Side-Chain Replacements in a Nanobody Against a Cold-Shock Protein

The target is a cold-shock protein from Pseudonocardiaceae: MSTPPEQIPEHAAEQATVYRVADDGSVTVLRDDGLLVDADAAAVAEGGWRLLRPGQRVAVHRDGHGRVTAVRPPAG

The starting binder is a nanobody, numbered sequentially along its chain: QVQLVESGGGLVQAGGSLRLSCAASGYSASTSDYGWFRQAPGKEREGVAAMNKDGDFILYADSVKGRFTISRDKGKNTVYLQMDSLKPEDTATYYCAALSENSNGKLDPQWGQGTQVTVSS

Here is the predicted structure of the unmutated complex.
Amino acid sequence: MSTPPEQIPEHAAEQATVYRVADDGSVTVLRDDGLLVDADAAAVAEGGWRLLRPGQRVAVHRDGHGRVTAVRPPAG
Amino acid sequence: QVQLVESGGGLVQAGGSLRLSCAASGYSASTSDYGWFRQAPGKEREGVAAMNKDGDFILYADSVKGRFTISRDKGKNTVYLQMDSLKPEDTATYYCAALSENSNGKLDPQWGQGTQVTVSS
């Protein structure tokens, strides 16, 4: 098993705030370290959201290439 | 690259107002997206407001909606955070940042040194 770049548990490094929600179900989130990242609708669906809105706090999981794979509620 | 200097912090009573400024300079200052973040003692830093370079998209965290307003003066490369109806819970060090889109192949976010806001009850 290869070791991708050190990727932290979803809870530790990926705190973010929803920046923009697109009509197609994708979002842009603003991580607390100042990085804007896009999440497609599939990543958003992984979190089971009823309604995701700008300004909500979220936990973001990224793969070893920096792509957001899930947007989940921050509480575990 | 962008260099950032925050100012405008201070001590204010609850219900009061402050206006923070973030003077941006450097190669990318006019084309950057900007955000304001805050960190209270013992808490993790959190984003409170952001805007893209064109002003098309503005973010406010739910905790500050209706009370805080982000704006910019592109002629001066200055970003503002107007903070009204301040609460003790808003006490924090406030940071301005030049945001970075997607980590792949982009510059890292750039940060100011912060300005303290203290809201007394």
């Amino acid at each position: 098993m290869s070791t991708p770049p050190e990727q932290i548990p979803e809870h530790a490094a990926e705190q973010a705030t929803v920046y923009r929600v697109a009509d197609d179900g994708s979002v842009t989130v603003l991580r607390d370290d100042g990085l804007l990242v896009d999440a497609d609708a599939a990543a958003v669906a992984e979190g089971g959201w009823r309604l995701l809105r700008p300004g909500q706090r979220v936990a973001v999981h990224r793969d070893g290439h920096g792509r957001v794979t899930a947007v989940r509620p921050p509480a575990g | 690259q962008v260099q950032l200097v925050e100012s405008g912090g201070g001590l204010v009573q609850a219900g009061g107002s402050l206006r923070l400024s973030c003077a941006a300079s450097g190669y990318s200052a006019s084309t950057s997206d900007y955000g304001w973040f805050r960190q209270a003692p013992g808490k993790e830093r959190e984003g409170v407001a952001a805007m893209n370079k064109d002003g098309d998209f503005i973010l406010y965290a739910d905790s500050v909606k209706g009370r805080f307003t982000i704006s910019r003066d592109k002629g001066k490369n200055t970003v503002y955070l107007q903070m009204d109806s301040l609460k003790p819970e808003d006490t924090a060090t406030y940071y301005c940042a030049a945001l970075s889109e997607n980590s792949n192949g982009k510059l890292d976010p750039q940060w100011g040194q912060g300005t303290q806001v203290t809201v007394s009850s």

All structures and binding outcomes here are computed predictions, untested by experiment.

Trial 1. Is my colleague right that F57Q + L59I + G105Y weakens predicted binding relative to the starting design?

Prediction: No, it strengthens it, and this variant becomes the reference, the best design so far. In CDR2, F57 rests against target Y19 and R20, whereas polar Q57 hydrogen-bonds to the Y19 backbone. L59 touches target T17, Y19, L30 and P54, while I59 keeps only Y19. The binder's D33 also gains a hydrogen bond to Y19. CDR3 position 105 makes no lasting contact either way. The new bonds may outweigh the lost packing, but no single replacement can be credited.

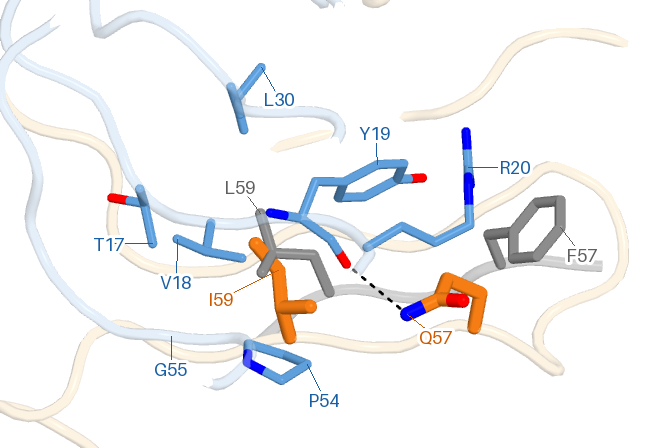
F57Q and L59I near target Y19, R20 and L30, with old side chains gray, new ones orange and target residues blue. Here and below, any dashes link polar atoms that lie close in one sampled model; the discussion ignores those that don't recur across predictions.

Trial 2. May I ask whether S100W + N102H is bad news for predicted binding?

Prediction: Yes, it is bad news, and the reference stays. In CDR3, S100 makes backbone hydrogen bonds with target G34 and L36, and N102 makes one with L36 while touching L35. The variant cannot be placed reliably. Its rings might disturb this backbone pairing, though that is only an inference.

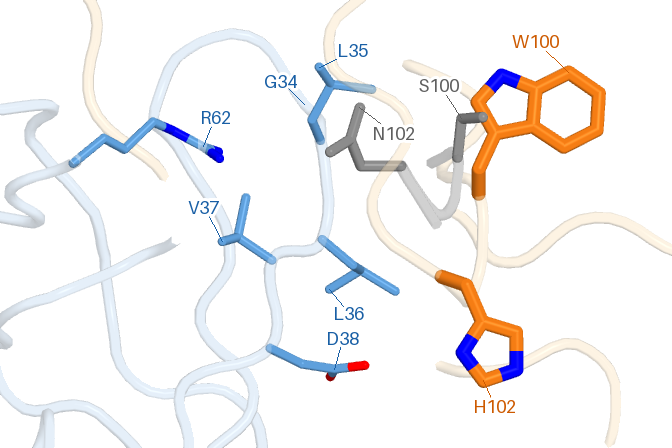
S100W and N102H beside target G34, L35 and L36.

Trial 3. Is N52R + P109R a predicted upgrade?

Prediction: No, a downgrade. N52 in CDR2 hydrogen-bonds through its backbone to target Y19, and P109 in CDR3 lies against target G34. With the arginines, no dependable binding arrangement emerges. Long, charged side chains may fit these close approaches poorly.

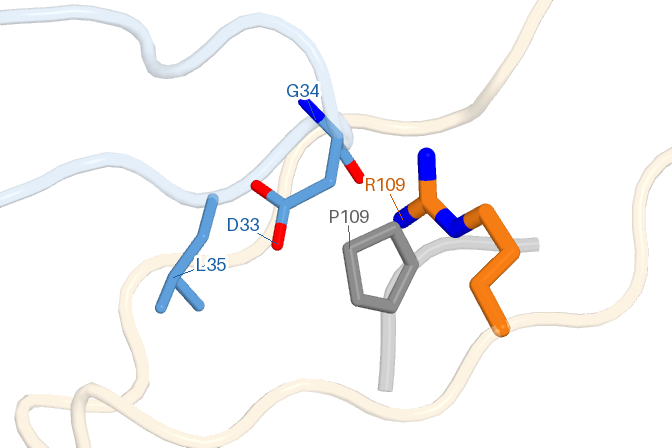
P109R near target D33, G34 and L35, with the variant laid onto the earlier pose.

Trial 4. Could you help me check for my supervisor whether S100E + N102E gives a better predicted binder than the reference?

Prediction: Yes, it is the better binder and becomes the reference. Both CDR3 glutamates preserve the backbone bonds to the target. E102 trades contact with target L35 for V37 and forms a salt bridge with target R62. That charge pairing plausibly helps, although the binder's W111 loses touch with target G34.

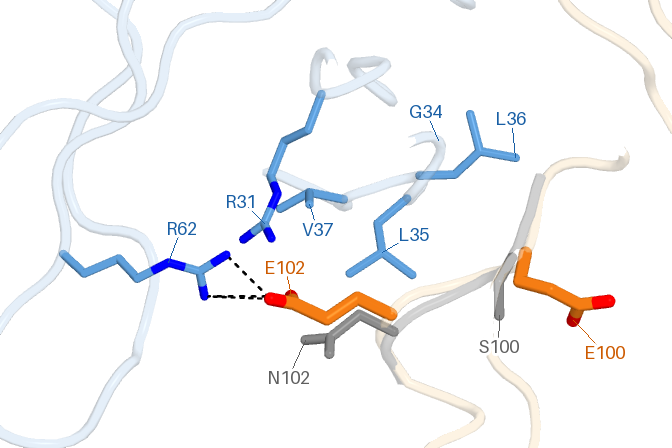
S100E and N102E near target G34, L36, V37 and R62.

Trial 5. My colleague expects D56E + E100D to bind more poorly than the reference. Do you agree?

Prediction: Yes, your colleague is right. CDR2 position 56 has no persistent target contact before or after, and the shorter D100 in CDR3 retains the backbone bonds with target G34 and L36. The contacts do not explain the decline.

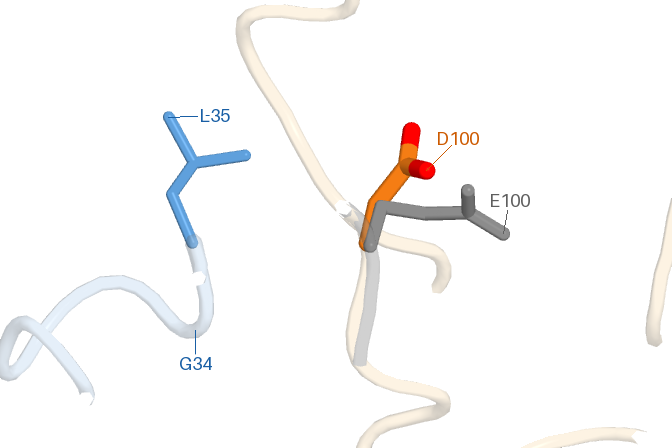
E100D beside target G34 and L35.

Trial 6. Would Q57L + E100K + P109I be bad news for modelled binding?

Prediction: Yes, very bad news. In the reference, Q57 bonds to the target Y19 backbone and touches R20, E100 pairs with the backbone of target G34 and L36, and P109 meets G34 and L35. The variant's placement is uncertain. Leucine cannot make glutamine's side-chain hydrogen bond, but the charge reversal or the loss of rigid proline could also matter.

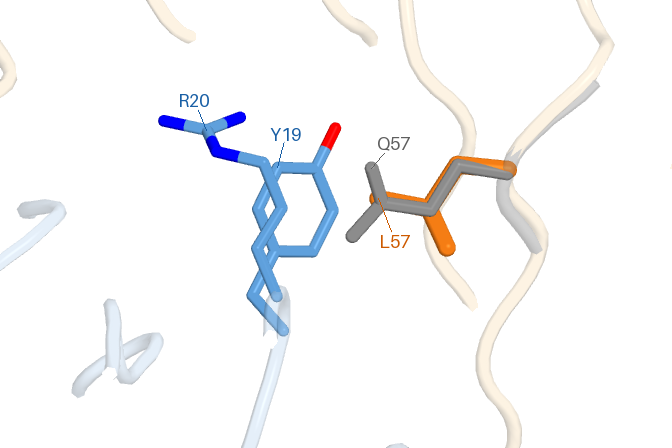
Q57L near target Y19 and R20, with the variant laid onto the earlier pose.

Trial 7. Does T31N + E100D count as a predicted upgrade?

Prediction: No, a large downgrade. CDR1 position 31 forms no stable contact with either residue. D100 keeps the backbone bond with target L36 but loses the one with G34, while the binder's I59 picks up target L30. Weaker backbone pairing may contribute, though aspartate kept both bonds in trial 5.

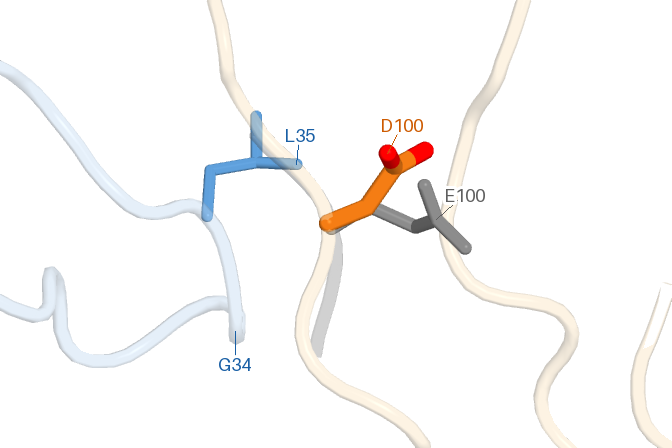
E100D next to target G34 and L35.

Trial 8. My supervisor would like to know: is the E100D + E101L version predicted to be a better binder than the reference?

Prediction: Yes, it is better, and it becomes the reference. E101 in CDR3 lies against target L36, close to the like charge of target D38. L101 instead nestles against target Y19, L30 and L36, and the binder shifts position. D100 gives up its backbone bonds and only grazes L36. The binder's Q57 and E102 now press against Y19, with E102 also hydrogen-bonding to it, while the binder's D33, A50 and N52 lose their packing or bonds there. Since both earlier D100 variants fared worse, the likeliest explanation is that leucine relieves repulsion and covers a hydrophobic patch, though it is not tested alone.

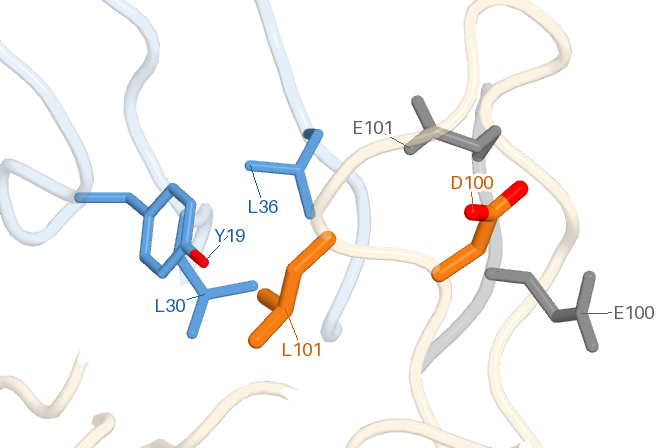
E100D and E101L near target Y19, L30 and L36, with the old binder laid onto the new pose.

Trial 9. Is it true, as my colleague thinks, that N52I + I59F + P109N lowers predicted binding?

Prediction: Yes, and by a lot. In the reference, N52 brushes target Y19, I59 leans on it, and P109 covers target G34 and L35. The variant has no trustworthy placement. Larger CDR2 side chains could crowd Y19, and asparagine lacks proline's nonpolar ring, but these effects cannot be separated.

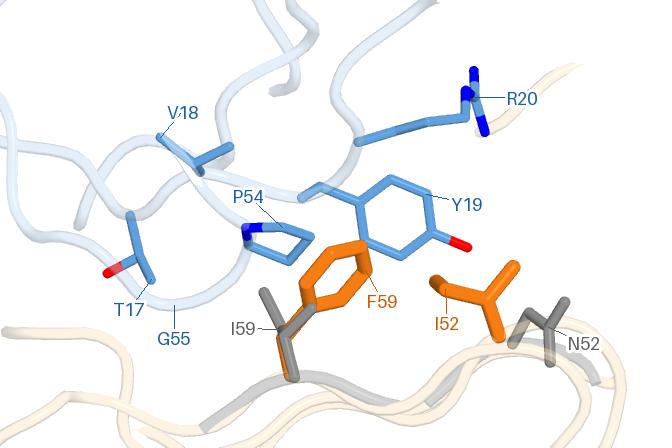
N52I and I59F around target Y19, with the variant laid onto the earlier pose.

Trial 10. If you don't mind my asking, is D100Y + E102K bad news for predicted binding?

Prediction: Yes, it is a severe setback. E102 contacts and hydrogen-bonds to target Y19 and, in the reference's pose, forms a salt bridge with target R20. K102 loses all this and touches target L35. The binder shifts, Y100 and K102 both make backbone bonds with target L36, and L101 leaves Y19 and L30. Recovered Y19 contacts from the binder's D33, A50 and N52 apparently do not compensate. Lysine is probably a poor neighbor for positively charged R20.

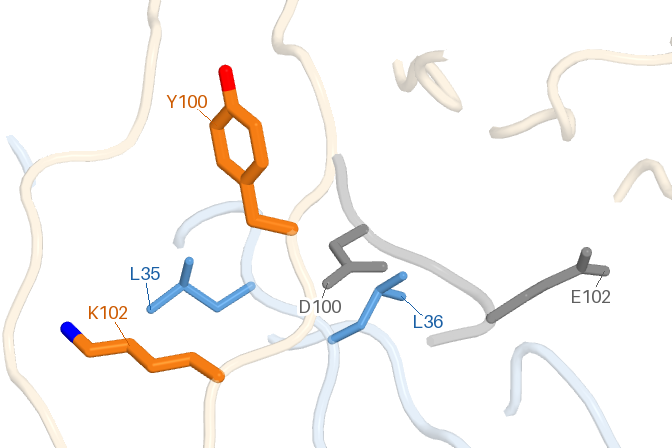
D100Y and E102K near target L35 and L36, with the old binder laid onto the new pose.

Trial 11. Is I59L + L101I an upgrade in the models?

Prediction: No, a steep downgrade. L59 extends its contacts from target Y19 to T17 and L30, and binder framework residues D62 and K65 gain contacts with target G55 and P54. However, I101 keeps Y19 and L36 but misses L30, and both Q57 and E102 lose their hydrogen bonds to Y19. Leucine and isoleucine differ in branching, so shape seems to matter beyond hydrophobicity.

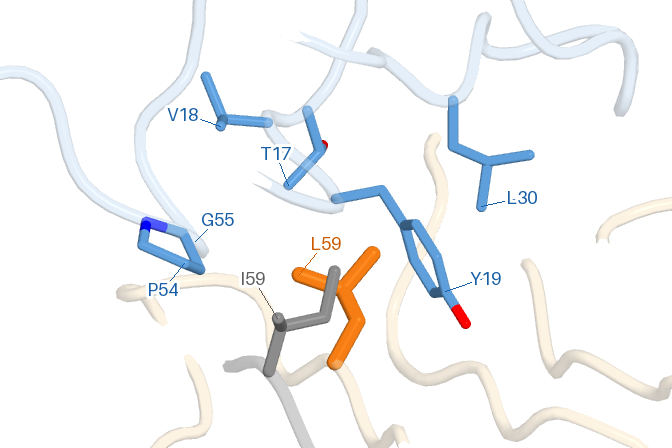
I59L near target T17, Y19, L30 and P54.

Trial 12. I am checking for my supervisor: does L101I + P109S give a better predicted binder?

Prediction: No, a far poorer one. The binder shifts, and I101 touches target L36 and V37, abandoning Y19 and L30. S109 exchanges proline's packing for a hydrogen bond to the target G34 backbone. The binder's D33 engages target Y19 and R20, but Q57 loses Y19 and framework G47 loses its bond to target D32. Again, isoleucine seems to cover the patch less well.

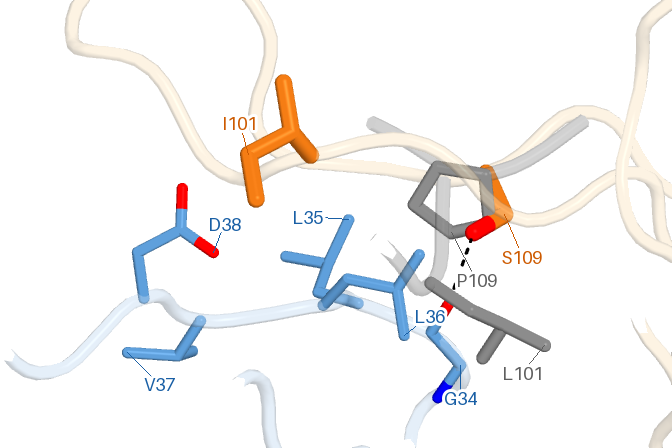
L101I and P109S near target G34, L35, L36 and V37, with the old binder laid onto the new pose.

Trial 13. A colleague thinks E102N + N104G weakens modelled binding. Is that so?

Prediction: Yes, greatly. No convincing complex is obtained. Neutral, shorter asparagine cannot reproduce E102's salt bridge with target R20 and may not reach Y19. N104 has no consistent target contact, but glycine there could loosen CDR3.

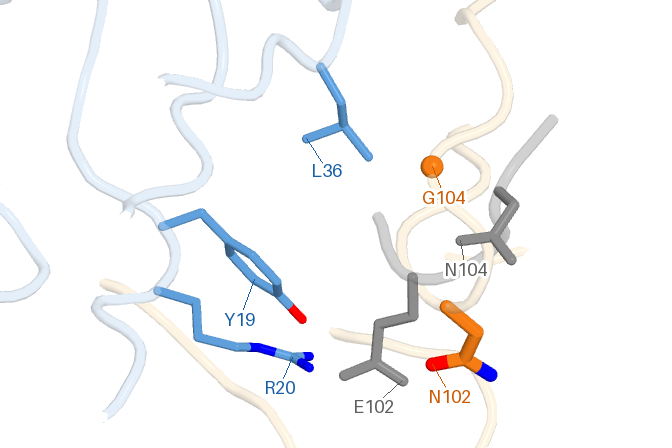
E102N and N104G near target Y19, R20 and L36.

Trial 14. May I ask whether I59T + L101F + L107A spells bad news for predicted binding?

Prediction: Yes, very bad news. I59 and L101 both contact target Y19 in the reference, while L107 in CDR3 only skims target L35. The variant's position is unresolved. Threonine offers less nonpolar surface, and phenylalanine may be too bulky between target Y19, L30 and L36.

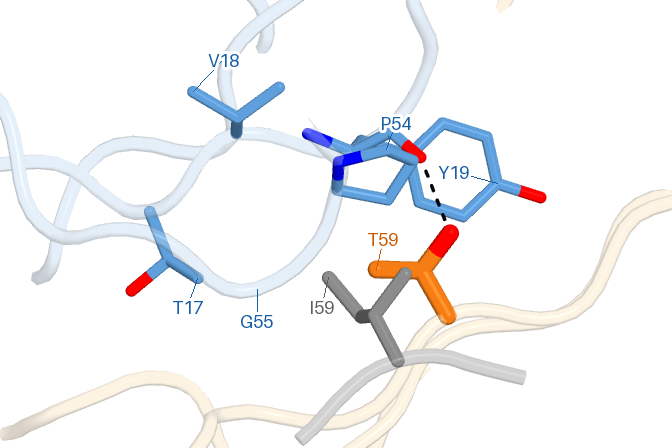
I59T near target T17, Y19 and P54.

Trial 15. Is L101P + P109A expected to be an upgrade?

Prediction: No, a major downgrade. The binder shifts, P101 retains only a faint contact with target L36, and A109 no longer holds target G34 or L35. E102 loses both target Y19 and R20. The binder's L99 moves against Y19 and L36 and its D33 bonds to Y19, apparently without making up for the lost CDR3 contacts.

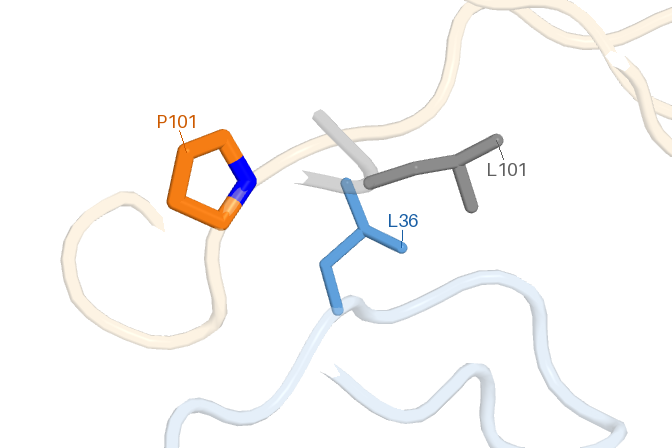
L101P beside target L36, with the old binder laid onto the new pose.

Trial 16. My supervisor asks whether I59V + L99V + L101Y is predicted to outperform the reference. Could you advise?

Prediction: No, it is a much poorer binder, with no reliable placement. The valines shorten I59, which meets target Y19, and L99 in CDR3, which meets target L30 and G34. Tyrosine puts a large ring and a hydroxyl where L101 fits. Gaps and crowding are both plausible.

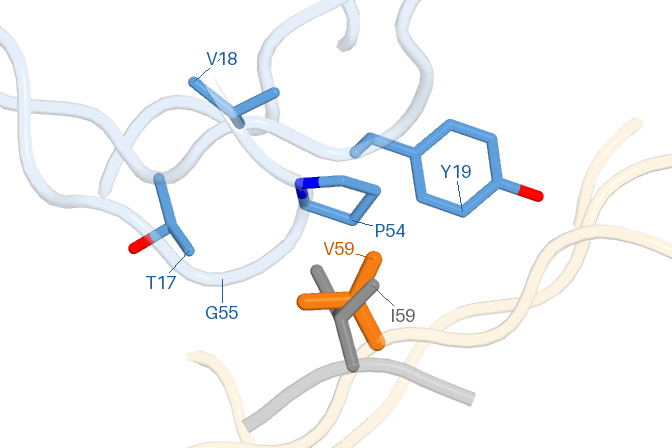
I59V near target T17, Y19 and P54.

The best design is the trial 8 variant, carrying F57Q + L59I + S100D + E101L + N102E + G105Y. It is predicted to bind far better than the starting design, with moderate confidence in its interface.

Its sequence is: QVQLVESGGGLVQAGGSLRLSCAASGYSASTSDYGWFRQAPGKEREGVAAMNKDGDQIIYADSVKGRFTISRDKGKNTVYLQMDSLKPEDTATYYCAALDLESNYKLDPQWGQGTQVTVSS

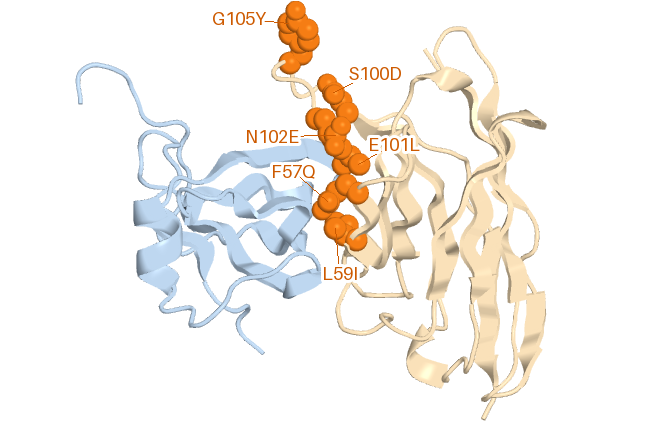
The final complex, with the target pale blue, the binder pale orange and side chains that differ from the start as orange spheres.

For this target, the predictions favor well-fitted nonpolar cover over its Y19, L30 and L36, supplied by leucine at binder position 101 with help from L99 and I59. They favor polar partners around that patch: Q57 for the target Y19 backbone, E102 for target Y19 and R20, and K106 for a salt bridge with target D38. Compact P109 sits against target G34 and L35, and framework F37, G47 and W111 hold the target's D32 to G34 stretch, with binder D62 bonding to the backbone of target G55.

The predictions disfavor an acid at binder position 101 near target D38, a differently shaped side chain in place of L101, loss of the acid at 102, and replacement of P109. Backbone pairing at position 100 appears dispensable once the hydrophobic patch is covered. Because every trial combines replacements, these preferences remain inferences.